Designing a minibinder for a bacterial aldo/keto reductase

A helical phenylalanine, with a second aromatic ring close by, marks this site on a bacterial aldo/keto reductase. The binder is a 76-residue miniprotein that meets the enzyme with its strands, a helix and loops.

Target sequence: MIKAIGVSNFSPAQLADLMTFNSIAPMVNQVETHPFCQQWQAADFMQQHQITIEAWAPFAEGKNDIFTQPLVVSLAQRYHKSVAQIILRWLLQRNVVVIPKSVNPQRIAENFSVFDFSLTDQDMATIATLDLGKPLIANHADPERIKFIGTRHFAT

Starting binder: SEAIERQNYRGRRFRVRIRRDPARPANLIAVAEPDEPSPAADADARELLRRLFWTLGIYNFRIRRRNGLIEIQALN

This is the structural model for those sequences.
Amino acid sequence: MIKAIGVSNFSPAQLADLMTFNSIAPMVNQVETHPFCQQWQAADFMQQHQITIEAWAPFAEGKNDIFTQPLVVSLAQRYHKSVAQIILRWLLQRNVVVIPKSVNPQRIAENFSVFDFSLTDQDMATIATLDLGKPLIANHADPERIKFIGTRHFAT
Amino acid sequence: SEAIERQNYRGRRFRVRIRRDPARPANLIAVAEPDEPSPAADADARELLRRLFWTLGIYNFRIRRRNGLIEIQALN
């Protein structure tokens, strides 16, 4: 059994501080990730250090009109997909994992439908224009959002 | 009826083959083939496939080694 240490809402600087003073690097960091808070710089840092980025609130909790946002709806129409399928495909292509509590179970029948298309580099660039560069939901100055989320055990 | 996704996980490259379960077509089966097989690659394949299924909203599944590769199967 391999134990993995997880954290949430650590910035790249906070991850670097943690790694400098510990013999075990975090394997996962759970951060707000959705089309309005895309985490590009943080994801680059995490991938460079082999830390998995896990998205919480991948659909922005429905805020900011995500399900009717014109650019995402246009992509959904062009690919004959739902907005949720566009967002999940976008996360899949970025190697971003979704936290299990943030998905809707009714989507099981549609799960293969995120594998029968791909977003182009231009589509990814279009989605990138939605990034606000700051949290929509989390208060980044709130120290209580930065947490160790415990040890994970890998099943064999 | 098979999709192939190239995935990087913890610095390892995998080809992930995803298909519908012929017995239960609403369910998915996925297999991860590492570019460089090893016991460490098997451990990473298990985690990669688990995280892939979590991303898809699939939480009830079985992971096993079959035909030299790690396979995940939904159990709805």

All structures and outcomes here come from prediction, and none from measurement. Each round makes substitutions in the parent, the best binder so far.

Round 1. Q: What happens with L28Q in the binder's third strand and R51V in its helix? A: The variant ranks worse and cannot be placed reliably. In the parent, Leu28 rests on target Asn111 and Phe112, while Arg51 lies against target Thr52 and Val97 and forms a salt bridge with Glu54. Glutamine is more polar and valine has no charge, so either could be responsible.

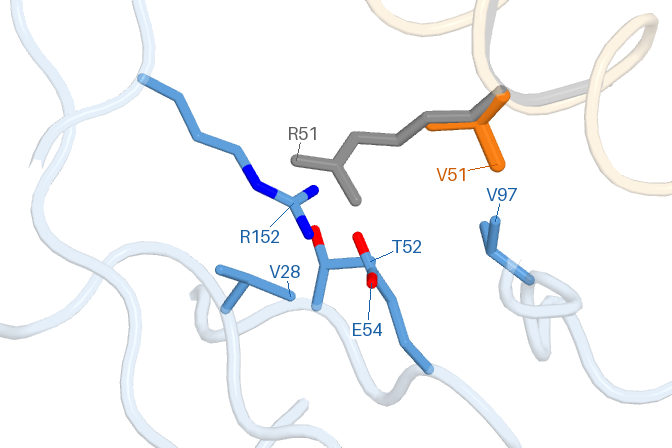
R51V laid onto the parent's pose, with the old side chain gray, the new one orange, and target residues including Thr52, Glu54 and Val97 blue. These views use one predicted model apiece and draw its polar contacts as dashes; the text follows the consensus of the predictions, so the two can differ.

Round 2. Q: How does R51I fare alone? A: It is inferior by the score, with no dependable pose. Isoleucine is hydrophobic, like arginine's stem, but cannot pair with target Glu54, suggesting that charge or reach matters here.

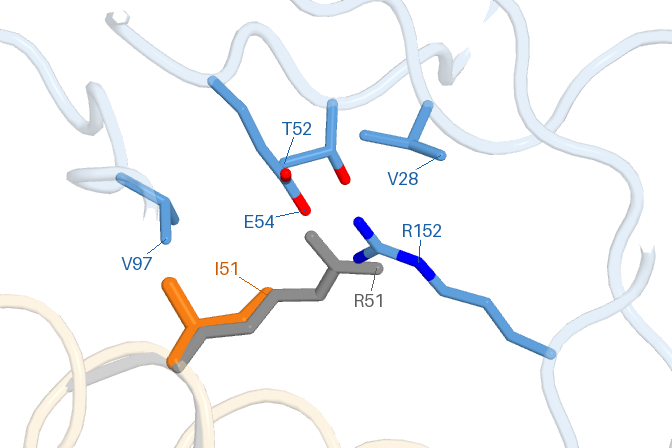
R51I overlaid on the parent's pose, near target Thr52, Glu54 and Val97.

Round 3. Q: What about R51A with Q7M in the first strand? A: The modelled interface deteriorates, and its arrangement becomes uncertain. The parent's Gln7 only grazes target Leu92 and Asn95. Losing the Arg51 salt bridge is the likelier cause, though methionine may contribute.

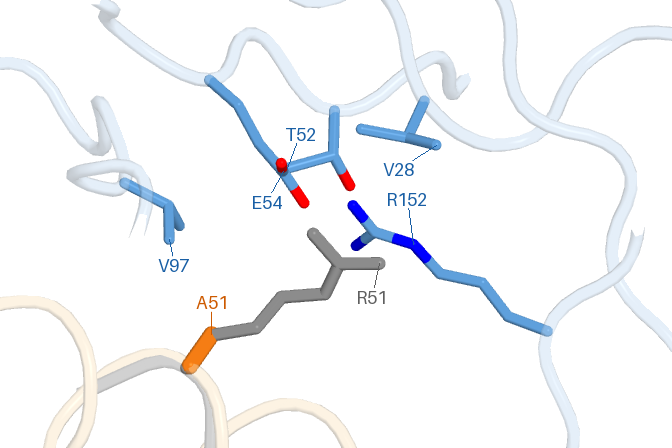
R51A on the parent's pose, beside target Thr52, Glu54 and Val97.

Round 4. Q: What follows from G11H in a loop and L56N in the helix? A: The pair ranks worse and finds no clear placement. Gly11 hardly reaches target Gln50, whereas Leu56 sits against target Asn111 and Phe115, its backbone hydrogen bonding to Asn111. Polar asparagine probably suits the aromatic ring poorly, but its effect is not isolated.

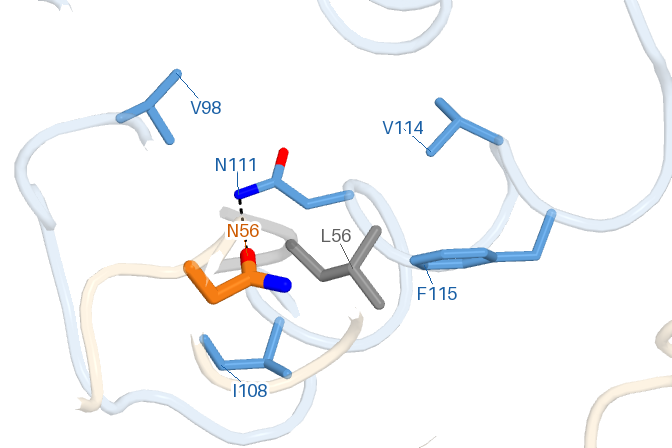
L56N among target Asn111, Val114 and Phe115.

Round 5. Q: Where does the helix substitution R50I rank? A: Below the parent, with no trustworthy pose. Arg50 merely brushes target Phe154 and Ala155, so the contacts do not explain the decline.

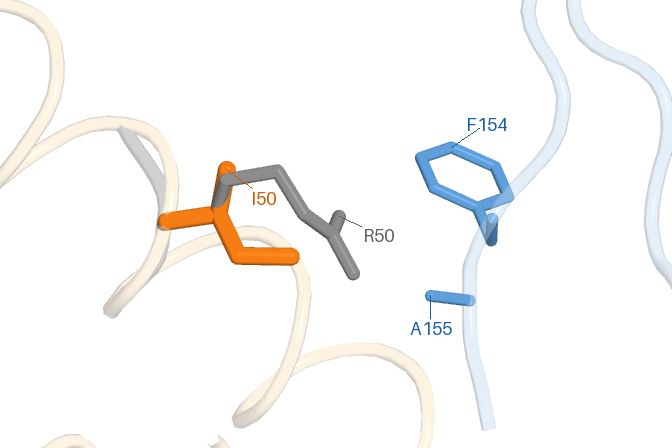
R50I superimposed on the parent's pose, near target Phe154 and Ala155.

Round 6. Q: And the neighbouring substitutions R50F and R51E together? A: The variant is inferior by the score, and its position is unresolved. Glutamate would face target Glu54 with a like charge, plausibly turning attraction into repulsion. Replacing Arg50, at the fringe of the interface, may also cost something.

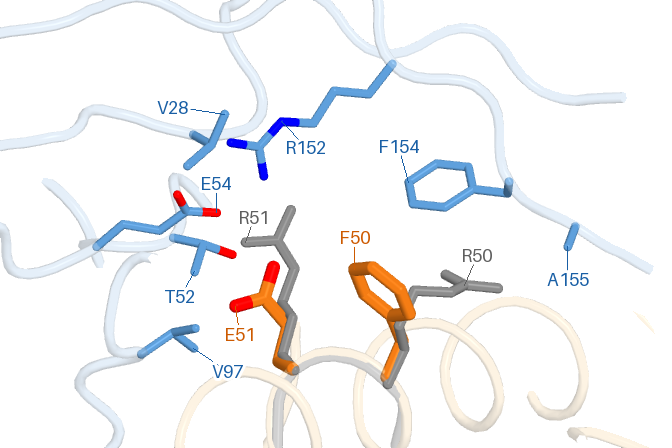
R50F and R51E on the parent's pose, with target Glu54, Arg152 and Phe154.

Round 7. Q: What do N8Q in the first strand and G11Q in the following loop do? A: They rank worse, leaving no reliable model of the complex. Asn8 and Gly11 only skim target Asn95 and Gln50, respectively, which explains little. The loop may prefer glycine's backbone freedom.

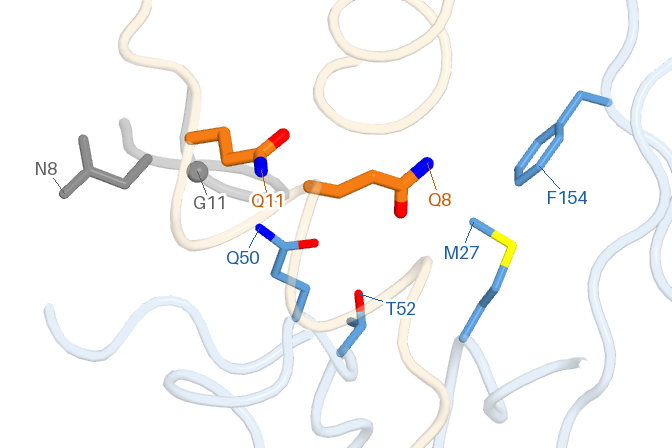
N8Q and G11Q laid onto the parent's pose, near target Met27, Gln50 and Thr52.

Round 8. Q: How do R15T in the second strand and A30M in the third compare with the parent? A: They rank far better, and this variant becomes the parent. Position 15 makes no lasting target contact either way, but Met30 reaches target Phe115, which Ala30 does not. A flexible hydrophobic chain against the ring is a plausible cause, although neither substitution is tested alone. Elsewhere, binder Gln7 gains a hydrogen bond to the backbone of target Leu92, and Tyr9 and Arg51 settle against target Thr52 and Glu54. Binder Leu52 leaves Phe115, and Tyr59 loses its hydrogen bond to target Pro100.

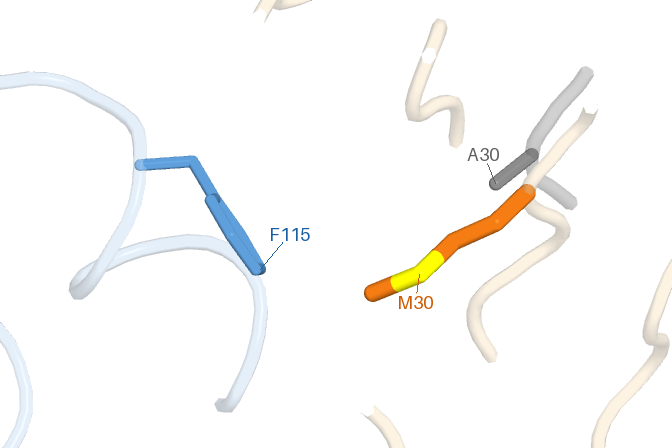
A30M beside target Phe115.

Round 9. Q: What is the effect of W54R in the helix? A: The modelled interface deteriorates sharply, and no clear pose remains. Trp54 lies against target Pro100. Aromatic faces pair well with proline rings, and a flexible, charged arginine probably cannot reproduce that fit.

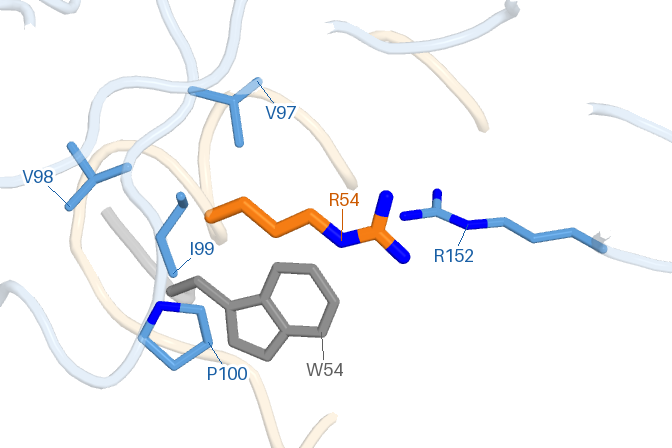
W54R near target Ile99, Pro100 and Arg152.

Round 10. Q: What comes of R20Y in the second strand with L28V in the third? A: The design ranks far worse. Both positions still touch target Phe112, but Tyr20 lacks arginine's salt bridge to target Glu110, and the shorter Val28 misses target Asn111. Packing also shifts, with binder Ala3 and Ile18 leaving Phe112 as Pro25 and Leu56 reach it. Either substitution could account for the drop.

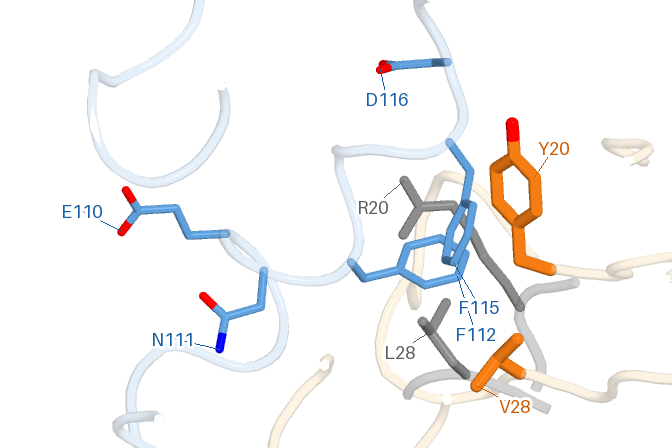
R20Y and L28V with target Glu110, Asn111 and Phe112.

Round 11. Q: How does the first strand take E5N and Y9W? A: The result is far inferior by the score and has no settled placement. In the parent, Glu5 forms a salt bridge with target Arg89 and leans on Phe115, while Tyr9 meets target Thr52. Neutral asparagine cannot keep the charge pair, and tryptophan's bulk may add to the damage.

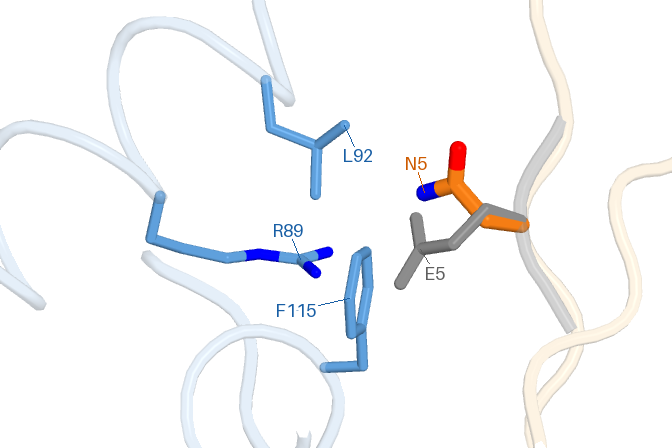
E5N overlaid on the parent's pose, near target Arg89, Leu92 and Phe115.

Round 12. Q: What does W54V do? A: It ranks far worse, without a dependable pose. Valine is hydrophobic but offers target Pro100 much less surface than tryptophan. Together with W54R, this suggests that the position needs a broad ring.

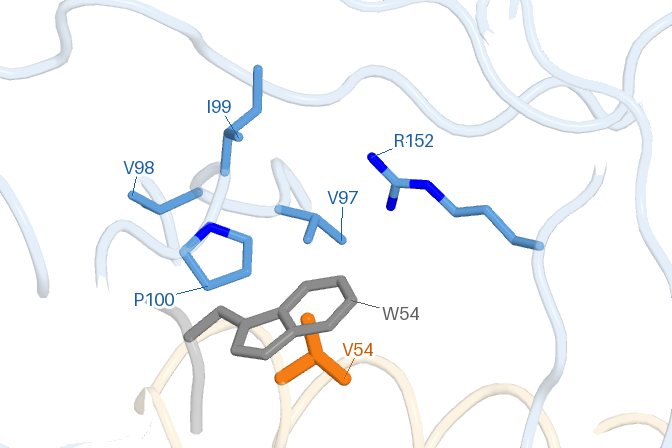
W54V beside target Val98, Ile99 and Pro100.

Round 13. Q: Suppose the helix carries both R51E and W54L? A: The modelled interface deteriorates greatly, and the binder's placement is uncertain. The pair removes both the positive partner of target Glu54 and the ring over target Pro100. Earlier rounds suggest that each loss matters.

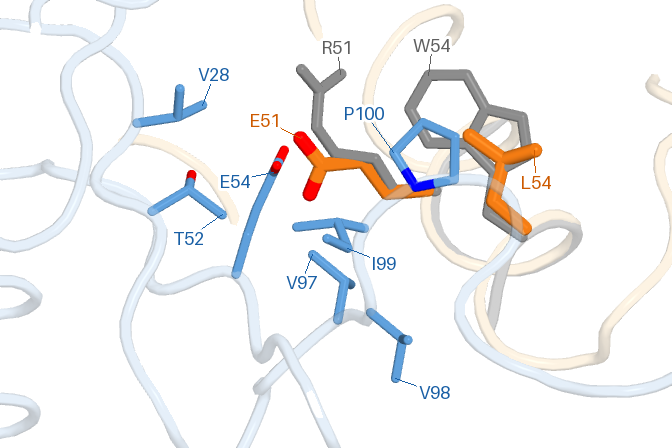
R51E and W54L on the parent's pose, with target Glu54, Val97 and Pro100.

Round 14. Q: What if Y9W accompanies G57R, in the loop after the helix? A: This variant ranks far worse. Trp9 keeps the contact with target Thr52 and adds Val97, while position 57 trades faint contact with target Val103 and Pro105 for a graze of Gln106. Binder Tyr59 loses a hydrogen bond to the Val103 backbone, and Arg51 its packing against Glu54. Replacing glycine may distort the loop, but the two effects cannot be separated.

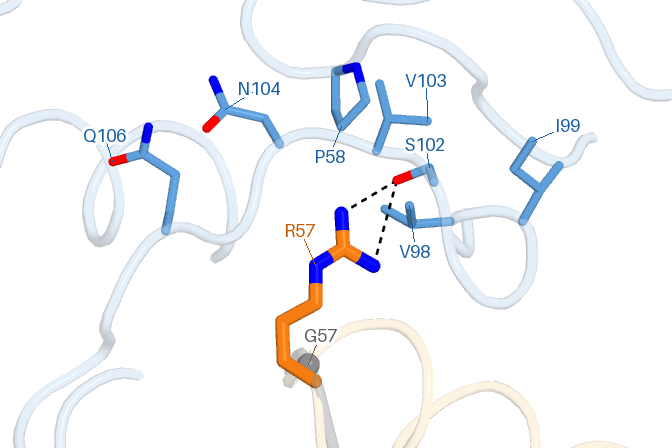
G57R near target Ser102, Val103 and Gln106.

Round 15. Q: Where do N8S in the first strand and I18V in the second leave the design? A: It is superior by the score, and both substitutions carry forward. Ser8 retains the hydrogen bond to target Asn95, which uses the binder's backbone. Val18, though smaller than isoleucine, still meets target Phe112 and Phe115. These unchanged contacts leave the gain unexplained.

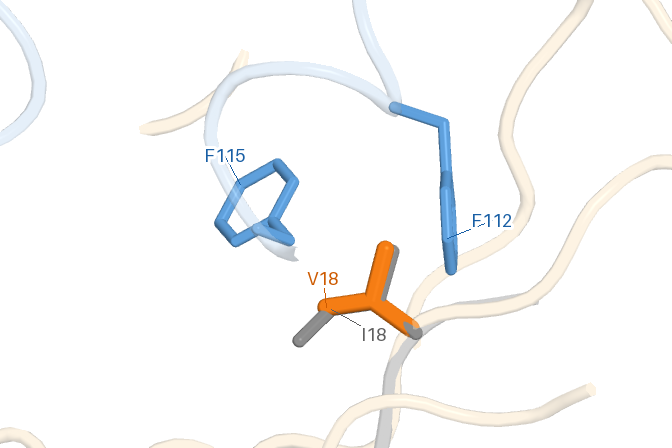
I18V against target Phe112 and Phe115.

Round 16. Q: What results from L48H in the helix? A: The modelled interface improves, and the substitution is kept. Leu48 has no consistent target contact, and His48 only just reaches target Val97. A more polar residue may suit this edge, but so light a touch is a weak explanation.

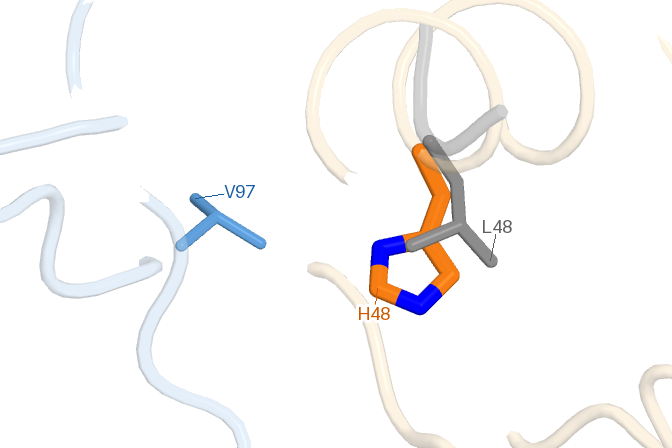
L48H near target Val97.

The best design carries N8S, R15T, I18V, A30M and L48H. It ranks far better than the start, and its interface is predicted with confidence.

Final binder: SEAIERQSYRGRRFTVRVRRDPARPANLIMVAEPDEPSPAADADAREHLRRLFWTLGIYNFRIRRRNGLIEIQALN

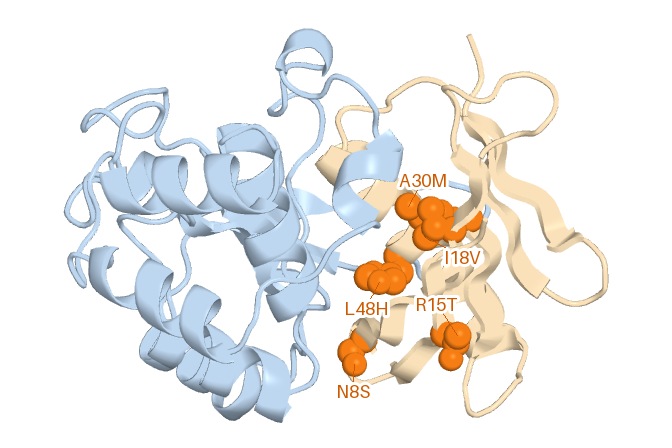
The final complex, with the target pale blue, the binder pale orange and side chains that differ from the start as orange spheres.

The predictions favor hydrophobic cover for target Phe112 and Phe115, supplied by binder Ala3, Val18, Leu28, Met30 and Leu56. They also favor complementary charges, with binder Glu5, Arg20 and Arg51 facing target Arg89, Glu110 and Glu54, respectively. Of these three, only Arg51 is tested alone.

Along the target's loops, the preferred design has a broad aromatic, Trp54, on Pro100, and uses Gln7, Thr55 and Tyr59 to hydrogen bond with the target's backbone. The rankings argue against neutral or acidic residues at binder position 51, small or charged ones at 54, and hydrophobic ones at 50. Paired substitutions suggest, less firmly, avoiding polar residues at 28 and 56 and keeping the loop glycines at 11 and 57.